Swapping side chains on a nanobody against an acyltransferase

Our starting design is a 116-residue nanobody, modelled against a surface made mostly of loops on an acyltransferase from Methylobacterium. Every structure and outcome here is a computed view of the interface, and none is a laboratory measurement.

Target: MTNSDDSQAPAEPALAAPRRLPRPGRPLWIYYPALLARRGNRVEGRGWAAAWLRLTTFFFGPSADNVVRVGRNFRTRGLAIVVSGAGNRVEIGDDVAFSGNIELRGFNLTVTIGDRCDAKKTRILASDANVRIGDDCLIAAGVHIRTSDMHAITDRVSGDRINPASDVVVGNAVWLAGEAALLKGARLPDGCVVGFRSVVTHSFDEPDSVLAGAPARVVRRGVAWTR

Starting nanobody: QVQLQESGGGLVQPGGSLRLSCAASGDVSSIDWMGWYRQSPGKQRELVATIVSDGFTDHVYSVKGRFTISRENAKNAWYLQMNSLKPEDTGVYYCHAITDDDDRSWGQGTQVTVSS

Structure prediction before any mutation:
Amino acid sequence: MTNSDDSQAPAEPALAAPRRLPRPGRPLWIYYPALLARRGNRVEGRGWAAAWLRLTTFFFGPSADNVVRVGRNFRTRGLAIVVSGAGNRVEIGDDVAFSGNIELRGFNLTVTIGDRCDAKKTRILASDANVRIGDDCLIAAGVHIRTSDMHAITDRVSGDRINPASDVVVGNAVWLAGEAALLKGARLPDGCVVGFRSVVTHSFDEPDSVLAGAPARVVRRGVAWTR
Amino acid sequence: QVQLQESGGGLVQPGGSLRLSCAASGDVSSIDWMGWYRQSPGKQRELVATIVSDGFTDHVYSVKGRFTISRENAKNAWYLQMNSLKPEDTGVYYCHAITDDDDRSWGQGTQVTVSS
Repeated sequence: MTNSDDSQAPAEPALAAPRRLPRPGRPLWIYYPALLARRGNRVEGRGWAAAWLRLTTFFFGPSADNVVRVGRNFRTRGLAIVVSGAGNRVEIGDDVAFSGNIELRGFNLTVTIGDRCDAKKTRILASDANVRIGDDCLIAAGVHIRTSDMHAITDRVSGDRINPASDVVVGNAVWLAGEAALLKGARLPDGCVVGFRSVVTHSFDEPDSVLAGAPARVVRRGVAWTR
Repeated sequence: QVQLQESGGGLVQPGGSLRLSCAASGDVSSIDWMGWYRQSPGKQRELVATIVSDGFTDHVYSVKGRFTISRENAKNAWYLQMNSLKPEDTGVYYCHAITDDDDRSWGQGTQVTVSS
């Protein structure tokens, strides 16, 4: 649910300061574009890319101190960023092309996308854990990256939660093929390729490998890929 | 012009409970966001729980189910009820307020120590 109903947004740039009548309180249960955000929620960056992101990045009304930073030469065919909570950061490096959605929910989380990444129709959900993507990654359309199942699974005997949120870490020069999924706790070292519609559910240590399947497994070692 | 004072810290055994209070004075009606933060030894201050003026609350993942932030309007006070305390909850706890004009205030902090 995006907050496209900004018809009640303050008309800040053109209007005189209110001196005689108290301002009505801002609604808290909606999302505000970064252009209208308060309490330290903001987009940092220069040029057209940052200006565009201030219109397409939204902060939940109760949020505070969430920052989206975008580097030089950012390109997109559409990126929606939605943040709720406090102290969260999205850091997008230089020379990145990214289209899709990024959502953060929680406190003190980070989503990092390294330099020269190219991602199309990619969905990232960072809930209660972090996402890190290194440099030079190619992410094909329909890829989903999720740090959380969003709902608890508990052991019937102990009562302990068995599916906590966990970081997703992608190294450098990784190619994620179309419709692949990286789930909580996935870790991909440098140079790996994840096959079409593969589901990564755990950590891998060996670089330069092809991973495929659901759940994904190493199917080939010692590879290189090119754009 | 908002002043905040924390109280209720102390020494408690693991598994125990404490209730922290944050008393506010000055232009209290302007506060629309309150957060409890903690600072463990050698670490940066981190957010623990938030409450906004209409009653929405949220808590950091590590304390959900154990800590509850609340407000008592009649006393201009906010609370953090801390149950099932663990040694890693040890630290200085601060309340932080943000007003509808984006002014910010911090309390002085109250020490919580969880140990045998």

Numbering runs sequentially along each chain and follows no antibody scheme. The nanobody's first and third binding loops, CDR1 and CDR3, gather around the target's positively charged Arg38 and Arg39. CDR2 covers a hydrophobic patch formed by target Leu28, Trp29 and Pro62, and joins the framework in packing around target Phe107. Below, swapped residues always belong to the binder, and the residues they touch belong to the target.

Q: Would swapping phenylalanine 56 to leucine, threonine 99 to valine and aspartate 101 to serine weaken binding? Phe56 rests on target Trp29 and Pro62, the Thr99 backbone hydrogen-bonds to Arg38, and Asp101 grazes that arginine.

A: Yes, predicted binding is far weaker, and the variant cannot be placed reliably. Leucine may cover the hydrophobic patch less well than a flat ring, although the three swaps cannot be separated.

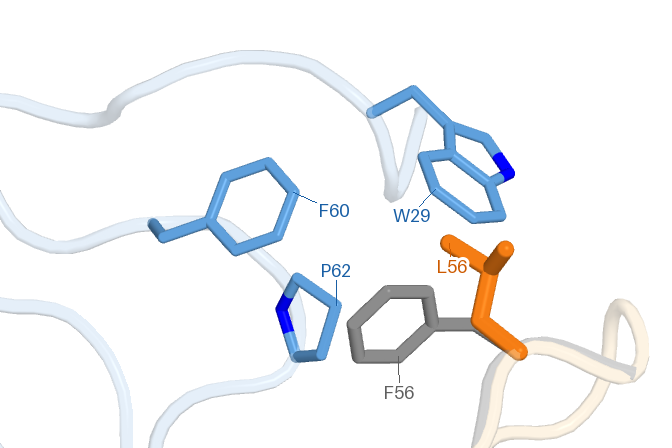
Phenylalanine 56 to leucine, overlaid on the earlier pose, with the old side chain gray, the new one orange, and target Trp29, Phe60 and Pro62 blue. Each close-up shows one of several predicted models, with close polar atoms joined by dashes; the discussion ignores those that don't recur across predictions.

Q: Phenylalanine 56 to glutamate, aspartate 102 to asparagine and aspartate 103 to glycine: good idea or bad? Phe56 covers Trp29 and Pro62. Asp102 packs and forms a salt bridge with Arg38 and hydrogen-bonds to the Arg39 backbone, while Asp103 has no steady partner.

A: Bad idea; predicted binding drops sharply. Glu56 and Gly103 make no lasting contact, Asn102 keeps only the hydrogen bond, and binder Arg104 loses its bond to Arg39. Putting charge on a hydrophobic patch while removing it beside an arginine plausibly hurts twice.

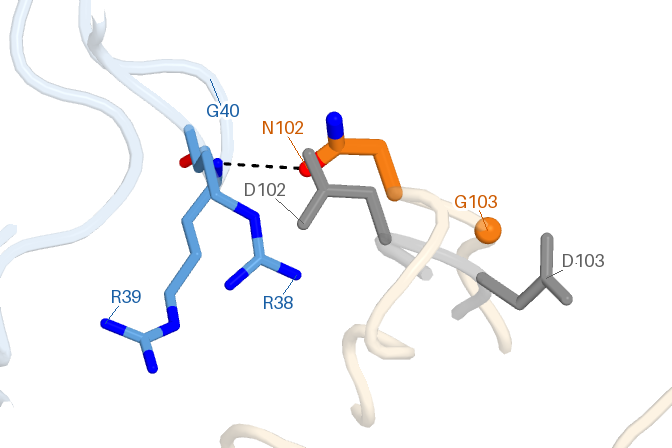
Aspartate 102 to asparagine and aspartate 103 to glycine, with target Arg38, Arg39 and Gly40.

Q: Is there any benefit from threonine 99 to aspartate, aspartate 101 to serine and arginine 104 to lysine? The first two sit by Arg38, while Arg104 bonds to the Arg39 backbone and pairs with Asp65.

A: None, it is a large predicted liability. Lys104 still pairs with Asp65 but lies near the target's positive Arg42, and positions 99 and 101 lose contact. The pose shifts: binder Tyr37 and His96 gain hydrogen bonds to target Asp65, while binder Trp33 loses its bond to Pro62. Charge alone may not replace arginine's branched hydrogen-bonding group.

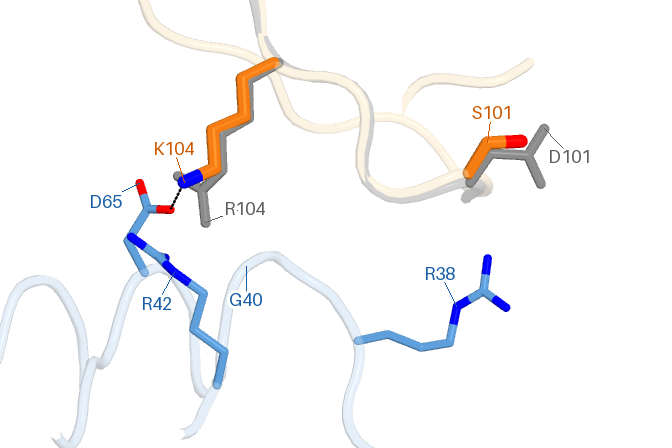
Arginine 104 to lysine and aspartate 101 to serine, with the old binder overlaid on the new pose by target Arg38, Arg42 and Asp65.

Q: How would you characterise phenylalanine 56 to tyrosine, isoleucine 98 to valine and aspartate 102 to leucine? The old residues lie against Trp29 and Pro62, Arg39, and Arg38, respectively.

A: Greatly impaired binding is predicted, with no dependable pose. Leucine cannot form the salt bridge and valine offers less packing surface, so the hold on the arginines probably suffers.

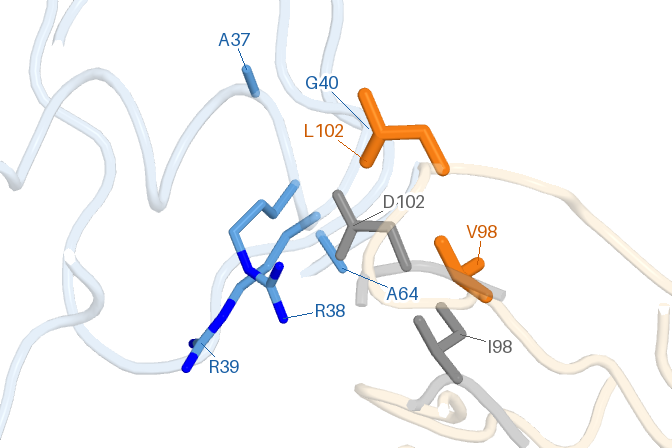
Aspartate 102 to leucine and isoleucine 98 to valine, near target Arg38, Arg39 and Ala64.

Q: Is binding preserved, improved or reduced after aspartate 32 to tyrosine, valine 52 to phenylalanine and aspartate 54 to threonine? Asp32 pairs with Arg38 and Arg39, Val52 meets Leu28 and Pro62, and Asp54 leans on Leu28.

A: Much reduced, in the prediction, and the binder's position becomes uncertain. Lost charge at 32 and crowding at 52 are both reasonable suspects.

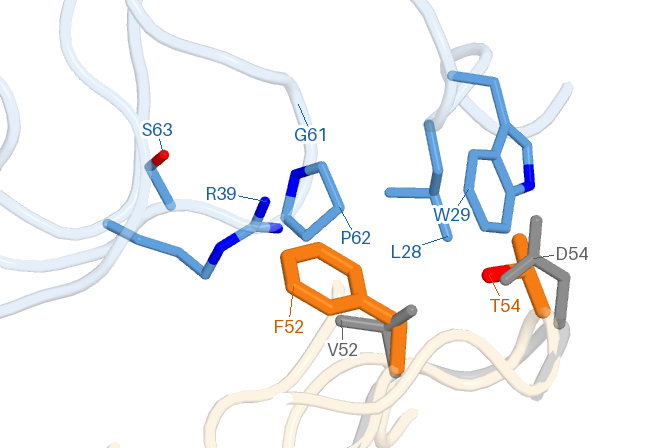
Valine 52 to phenylalanine and aspartate 54 to threonine, overlaid on the earlier pose by target Leu28, Trp29 and Pro62.

Q: Would a variant with aspartate 32 to glutamine, threonine 50 to tyrosine and isoleucine 98 to glutamine bind less well? Asp32 pairs with both arginines, Thr50 touches Phe107, and Ile98 lies along Arg39.

A: Yes, it is expected to bind far less well, and no convincing pose emerges. Glutamine supplies neither aspartate's charge nor isoleucine's greasy surface, and tyrosine may be too large beside Phe107.

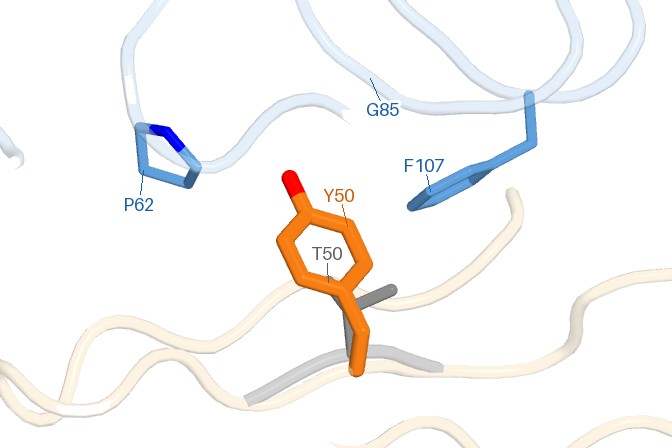
Threonine 50 to tyrosine, overlaid on the earlier pose by target Pro62, Gly85 and Phe107.

Q: Aspartate 32 to glutamine, tryptophan 33 to tyrosine and phenylalanine 56 to arginine: good idea or bad? Asp32 holds the arginines and Phe56 the hydrophobic patch. Trp33 packs against Arg39 and Ala64 and hydrogen-bonds to the Pro62 backbone.

A: Bad idea; computed binding falls steeply, leaving no trustworthy contacts to inspect. A more positive binder may suit this site poorly, and tyrosine may not reproduce tryptophan's combination of packing and bonding.

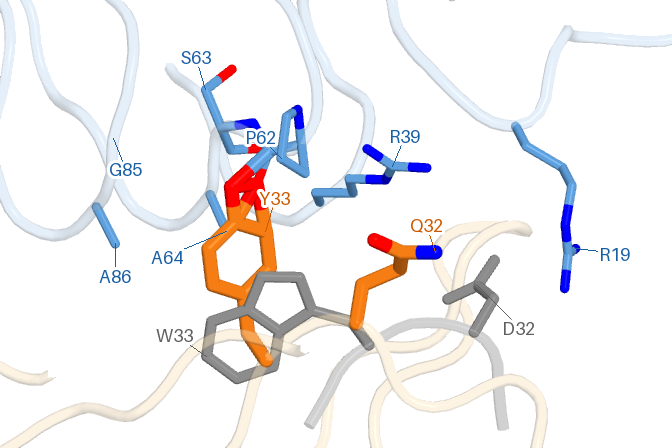
Tryptophan 33 to tyrosine and aspartate 32 to glutamine, near target Arg39, Pro62 and Ala64.

Q: Any benefit from histidine 59 to phenylalanine, aspartate 102 to glutamate and aspartate 103 to glutamate? His59 only brushes Phe107, Asp102 engages Arg38 and the Arg39 backbone, and Asp103 has no regular contact.

A: Yes, a predicted benefit, and all three swaps carry forward into the best design so far. Phe59 still only brushes Phe107, and Glu103 stays free. Glu102 keeps the packing and hydrogen bond but loses the salt bridge, while binder Lys64 gains one with target Asp128. That pairing may help, but the contacts do not single out a responsible swap.

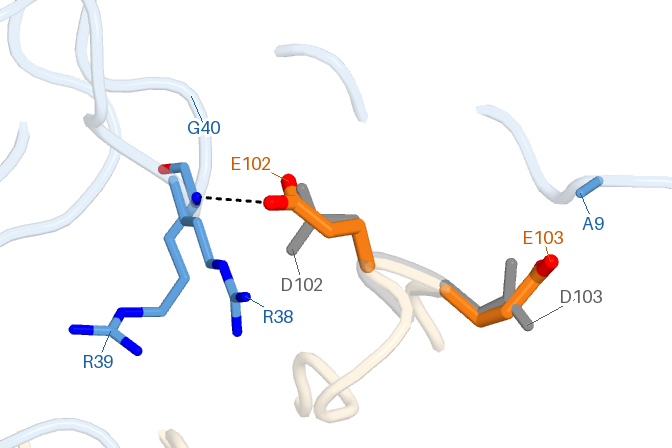
Aspartates 102 and 103 to glutamate, with the old binder overlaid on the new pose by target Arg38, Arg39 and Gly40.

Q: How would you characterise aspartate 32 to glutamate, phenylalanine 59 to isoleucine and aspartate 100 to asparagine? At this point Asp32 pairs with Arg39 alone, Phe59 grazes Phe107, and Asp100 lightly touches Arg23 and Arg38.

A: Improved binding is predicted, so this becomes the best design so far. Glu32 keeps the salt bridge and also reaches Leu28, the Asn100 backbone bonds to Arg38, and Ile59 remains peripheral. Binder Tyr61 adds packing against target Ala165. Glutamate's extra reach with the same charge could contribute, though its effect is not isolated.

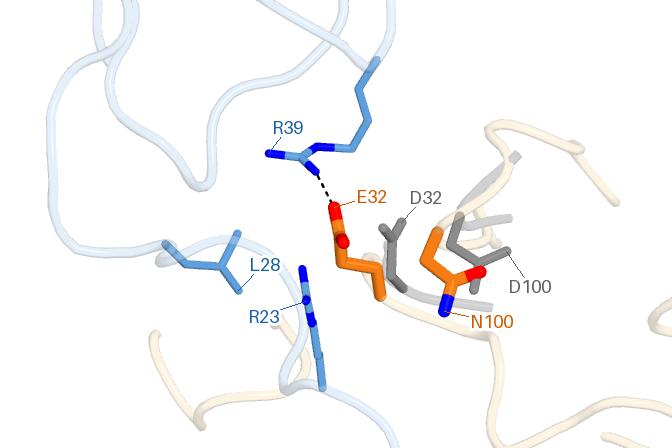
Aspartate 32 to glutamate and aspartate 100 to asparagine, near target Arg23, Leu28 and Arg39.

Q: Is binding preserved, improved or reduced after glutamate 32 to leucine, threonine 50 to tryptophan and aspartate 54 to methionine? Glu32 meets Leu28 and Arg39, Thr50 meets Phe107, and Asp54 rests on Leu28 while hydrogen-bonding to Trp29.

A: Heavily reduced, as modelled, with no settled placement. These greasier side chains probably forfeit the salt bridge and hydrogen bond, and tryptophan may not fit at 50.

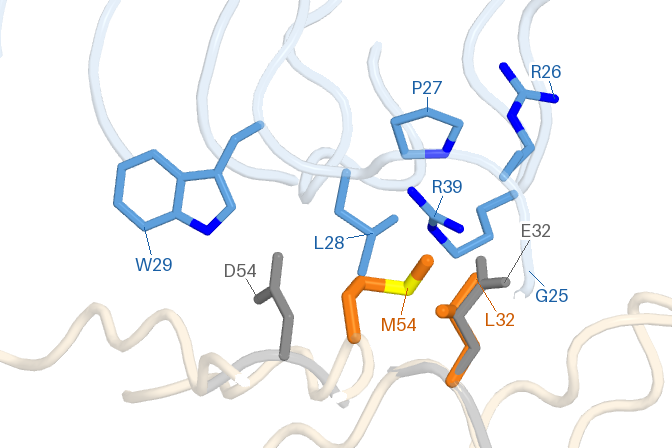
Aspartate 54 to methionine and glutamate 32 to leucine, overlaid on the earlier pose by target Leu28, Trp29 and Arg39.

Q: Would valine 52 to isoleucine, serine 53 to methionine and isoleucine 59 to tyrosine weaken binding? Val52 sits against Leu28 and Pro62, while Ser53 just reaches Leu28 and Ile59 skims Phe107.

A: Yes, by a wide predicted margin. Ile52 keeps only Pro62, Met53 finds no steady partner, and Tyr59 still skims Phe107. In a shifted pose, binder Trp33 gains packing on Pro62, and binder Phe56 on Pro27 and Ile30. However, binder Thr50 leaves Phe107, Asp54 stops packing against Leu28, and Leu47 loses a backbone bond to target Asn108. Added bulk may push CDR2 out of place, and new contacts need not mean a better fit.

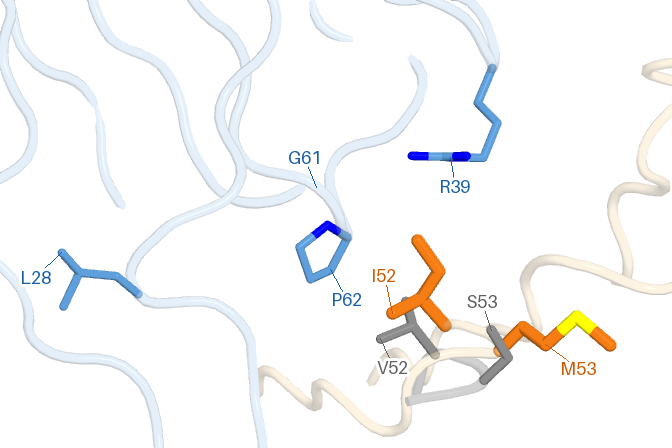
Valine 52 to isoleucine and serine 53 to methionine, near target Leu28 and Pro62.

Q: Tryptophan 33 to tyrosine, aspartate 54 to tyrosine and isoleucine 59 to methionine: good idea or bad? Trp33 links Arg39, Ala64 and Pro62, Asp54 contacts Leu28 and Trp29, and Ile59 hardly meets Phe107.

A: Bad idea; expected binding drops a long way and the pose is unresolved. Replacing Trp33 is again a plausible cause, but so is the large ring at 54.

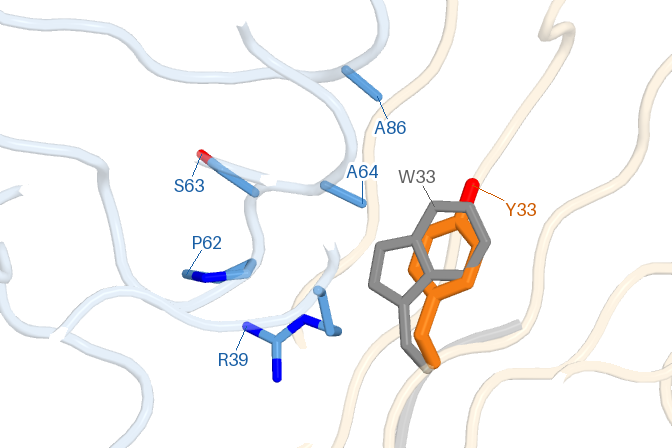
Tryptophan 33 to tyrosine, overlaid on the earlier pose by target Arg39, Pro62 and Ala64.

Q: Any benefit from phenylalanine 56 to tyrosine, aspartate 58 to glutamine and glutamate 102 to serine? Phe56 now covers Trp29, Phe60 and Pro62, Asp58 lies against Phe107, and Glu102 holds Arg38 and the Arg39 backbone.

A: None; the predicted cost is large. Tyr56 retains only Pro62, Gln58 stays on Phe107, and Ser102 merely grazes the arginine loop. The binder shifts, its Trp33 losing Arg39 and the Pro62 bond, and its Thr50 losing Phe107. New contacts from binder Glu32, Tyr37 and Ile98 do not compensate. Serine may be too short, and tyrosine's hydroxyl may be unwelcome in the hydrophobic patch.

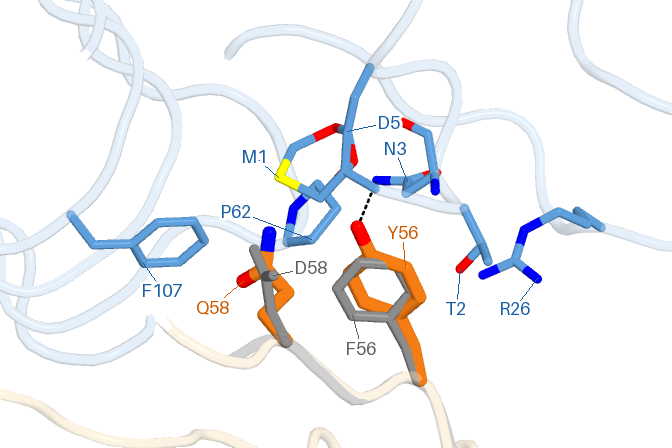
Phenylalanine 56 to tyrosine and aspartate 58 to glutamine, with the old binder overlaid on the new pose by target Pro62 and Phe107.

Q: How would you characterise threonine 50 to isoleucine, aspartate 58 to isoleucine and arginine 104 to lysine? Thr50 and Asp58 both touch Phe107, and Arg104 links Asp65 with the Arg39 backbone.

A: Severely impaired binding is predicted, without a reliable pose. Lysine at 104 accompanies a large loss again, though two isoleucines might also crowd Phe107.

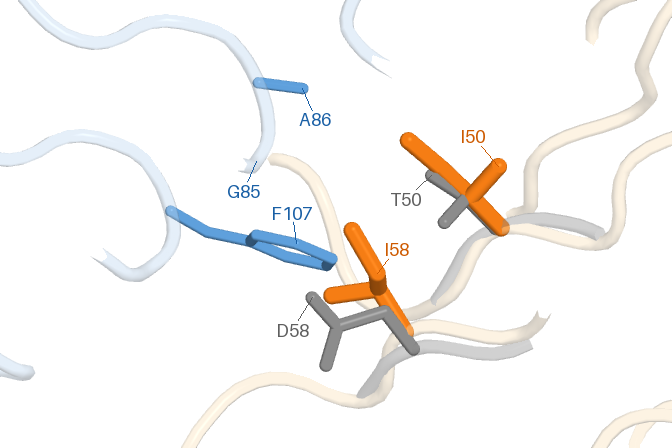
Aspartate 58 and threonine 50 to isoleucine, overlaid on the earlier pose by target Gly85, Ala86 and Phe107.

Q: Is binding preserved, improved or reduced after isoleucine 59 to glutamine, isoleucine 98 to threonine and glutamate 102 to aspartate? Ile59 brushes Phe107, Ile98 presses on Arg39, and Glu102 contacts both arginines.

A: Strongly reduced, by prediction, and the binder adopts a different pose. Gln59 now meets Pro62, Thr98 scarcely reaches Arg38, and Asp102 packs against Arg38 without the Arg39 bond. Since the starting design accommodates Asp102, lost hydrophobic packing at 98 seems a likelier cause.

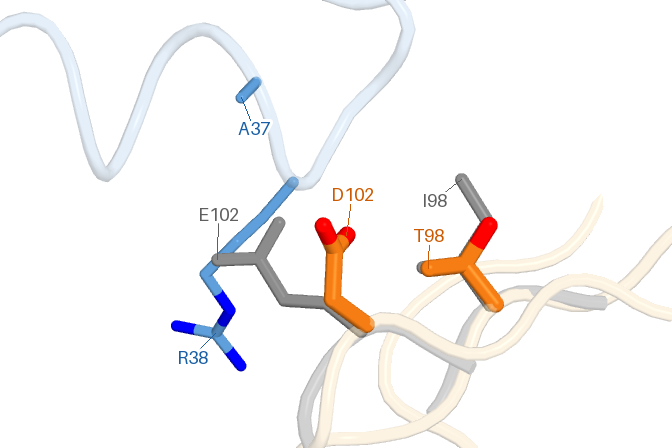
Glutamate 102 to aspartate and isoleucine 98 to threonine, with the old binder overlaid on the new pose by target Ala37 and Arg38.

Q: Would tryptophan 33 to glycine, isoleucine 98 to tyrosine and glutamate 102 to tyrosine weaken binding? All three old residues contact Arg39, with Trp33 also reaching Ala64 and Pro62, and Glu102 reaching Arg38.

A: Yes, modelled binding is much poorer, and no clear arrangement emerges. Glycine removes a whole ring system, which tyrosines elsewhere probably cannot replace.

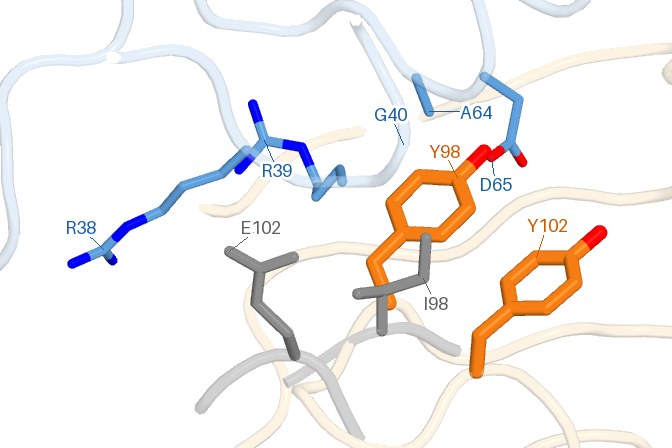
Glutamate 102 and isoleucine 98 to tyrosine, overlaid on the earlier pose by target Arg38, Arg39 and Asp65.

Q: Tryptophan 33 to glutamine, aspartate 54 to phenylalanine and isoleucine 98 to leucine: good idea or bad? Trp33 and Ile98 both lie against Arg39, and Asp54 touches Leu28 and bonds to Trp29.

A: Bad idea; predicted binding plunges, and the placement is doubtful. Glutamine lacks tryptophan's broad face and phenylalanine lacks aspartate's hydrogen-bonding oxygens, so both areas may suffer.

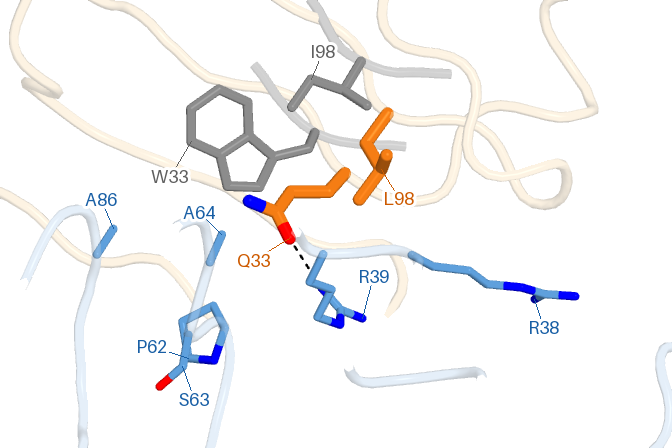
Tryptophan 33 to glutamine and isoleucine 98 to leucine, near target Arg39, Pro62 and Ala64.

The best design overall carries aspartate 32 to glutamate, histidine 59 to isoleucine, aspartate 100 to asparagine, and aspartates 102 and 103 to glutamate. It is predicted to bind better than the start, with a confidently modelled interface.

Final nanobody: QVQLQESGGGLVQPGGSLRLSCAASGDVSSIEWMGWYRQSPGKQRELVATIVSDGFTDIVYSVKGRFTISRENAKNAWYLQMNSLKPEDTGVYYCHAITNDEERSWGQGTQVTVSS

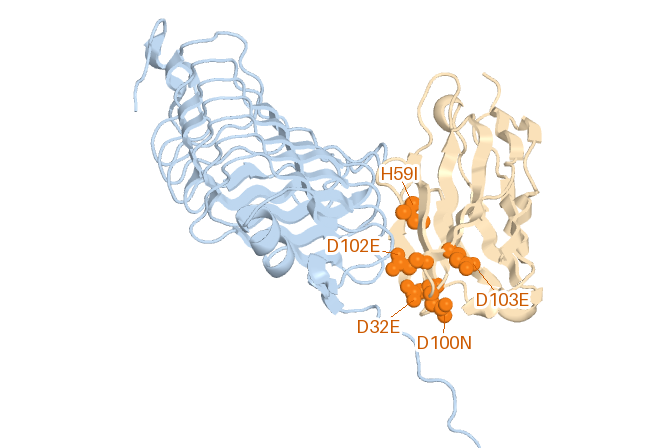
The whole final complex, with the target pale blue, the binder pale orange and the side chains that differ from the start as orange spheres.

So what does this target want? Because the swaps come in groups, each position's preference is an inference. Around target Arg38 and Arg39, the predictions favor acidic side chains at binder positions 32 and 102, both glutamate in the best design, with Trp33 and Ile98 packing against Arg39. Binder Asn100 contributes a backbone bond, and Arg104 ties that target loop to Asp65.

On the target's hydrophobic patch, they favor a plain aromatic ring at binder position 56, compact Val52 and hydrogen-bonding Asp54. Around target Phe107, they favor the binder's small Thr50 and Asp58 alongside framework Leu47 and Val60, while Tyr61 extends the interface to target Asp128, Arg161, Pro164 and Ala165.

The predictions argue against removing the acids at 32 and 102, replacing Trp33, Phe56, Ile98 or Arg104, and adding bulk at 50, 52 or 54. They favor modest adjustments in reach that keep these charges and the central packing in place.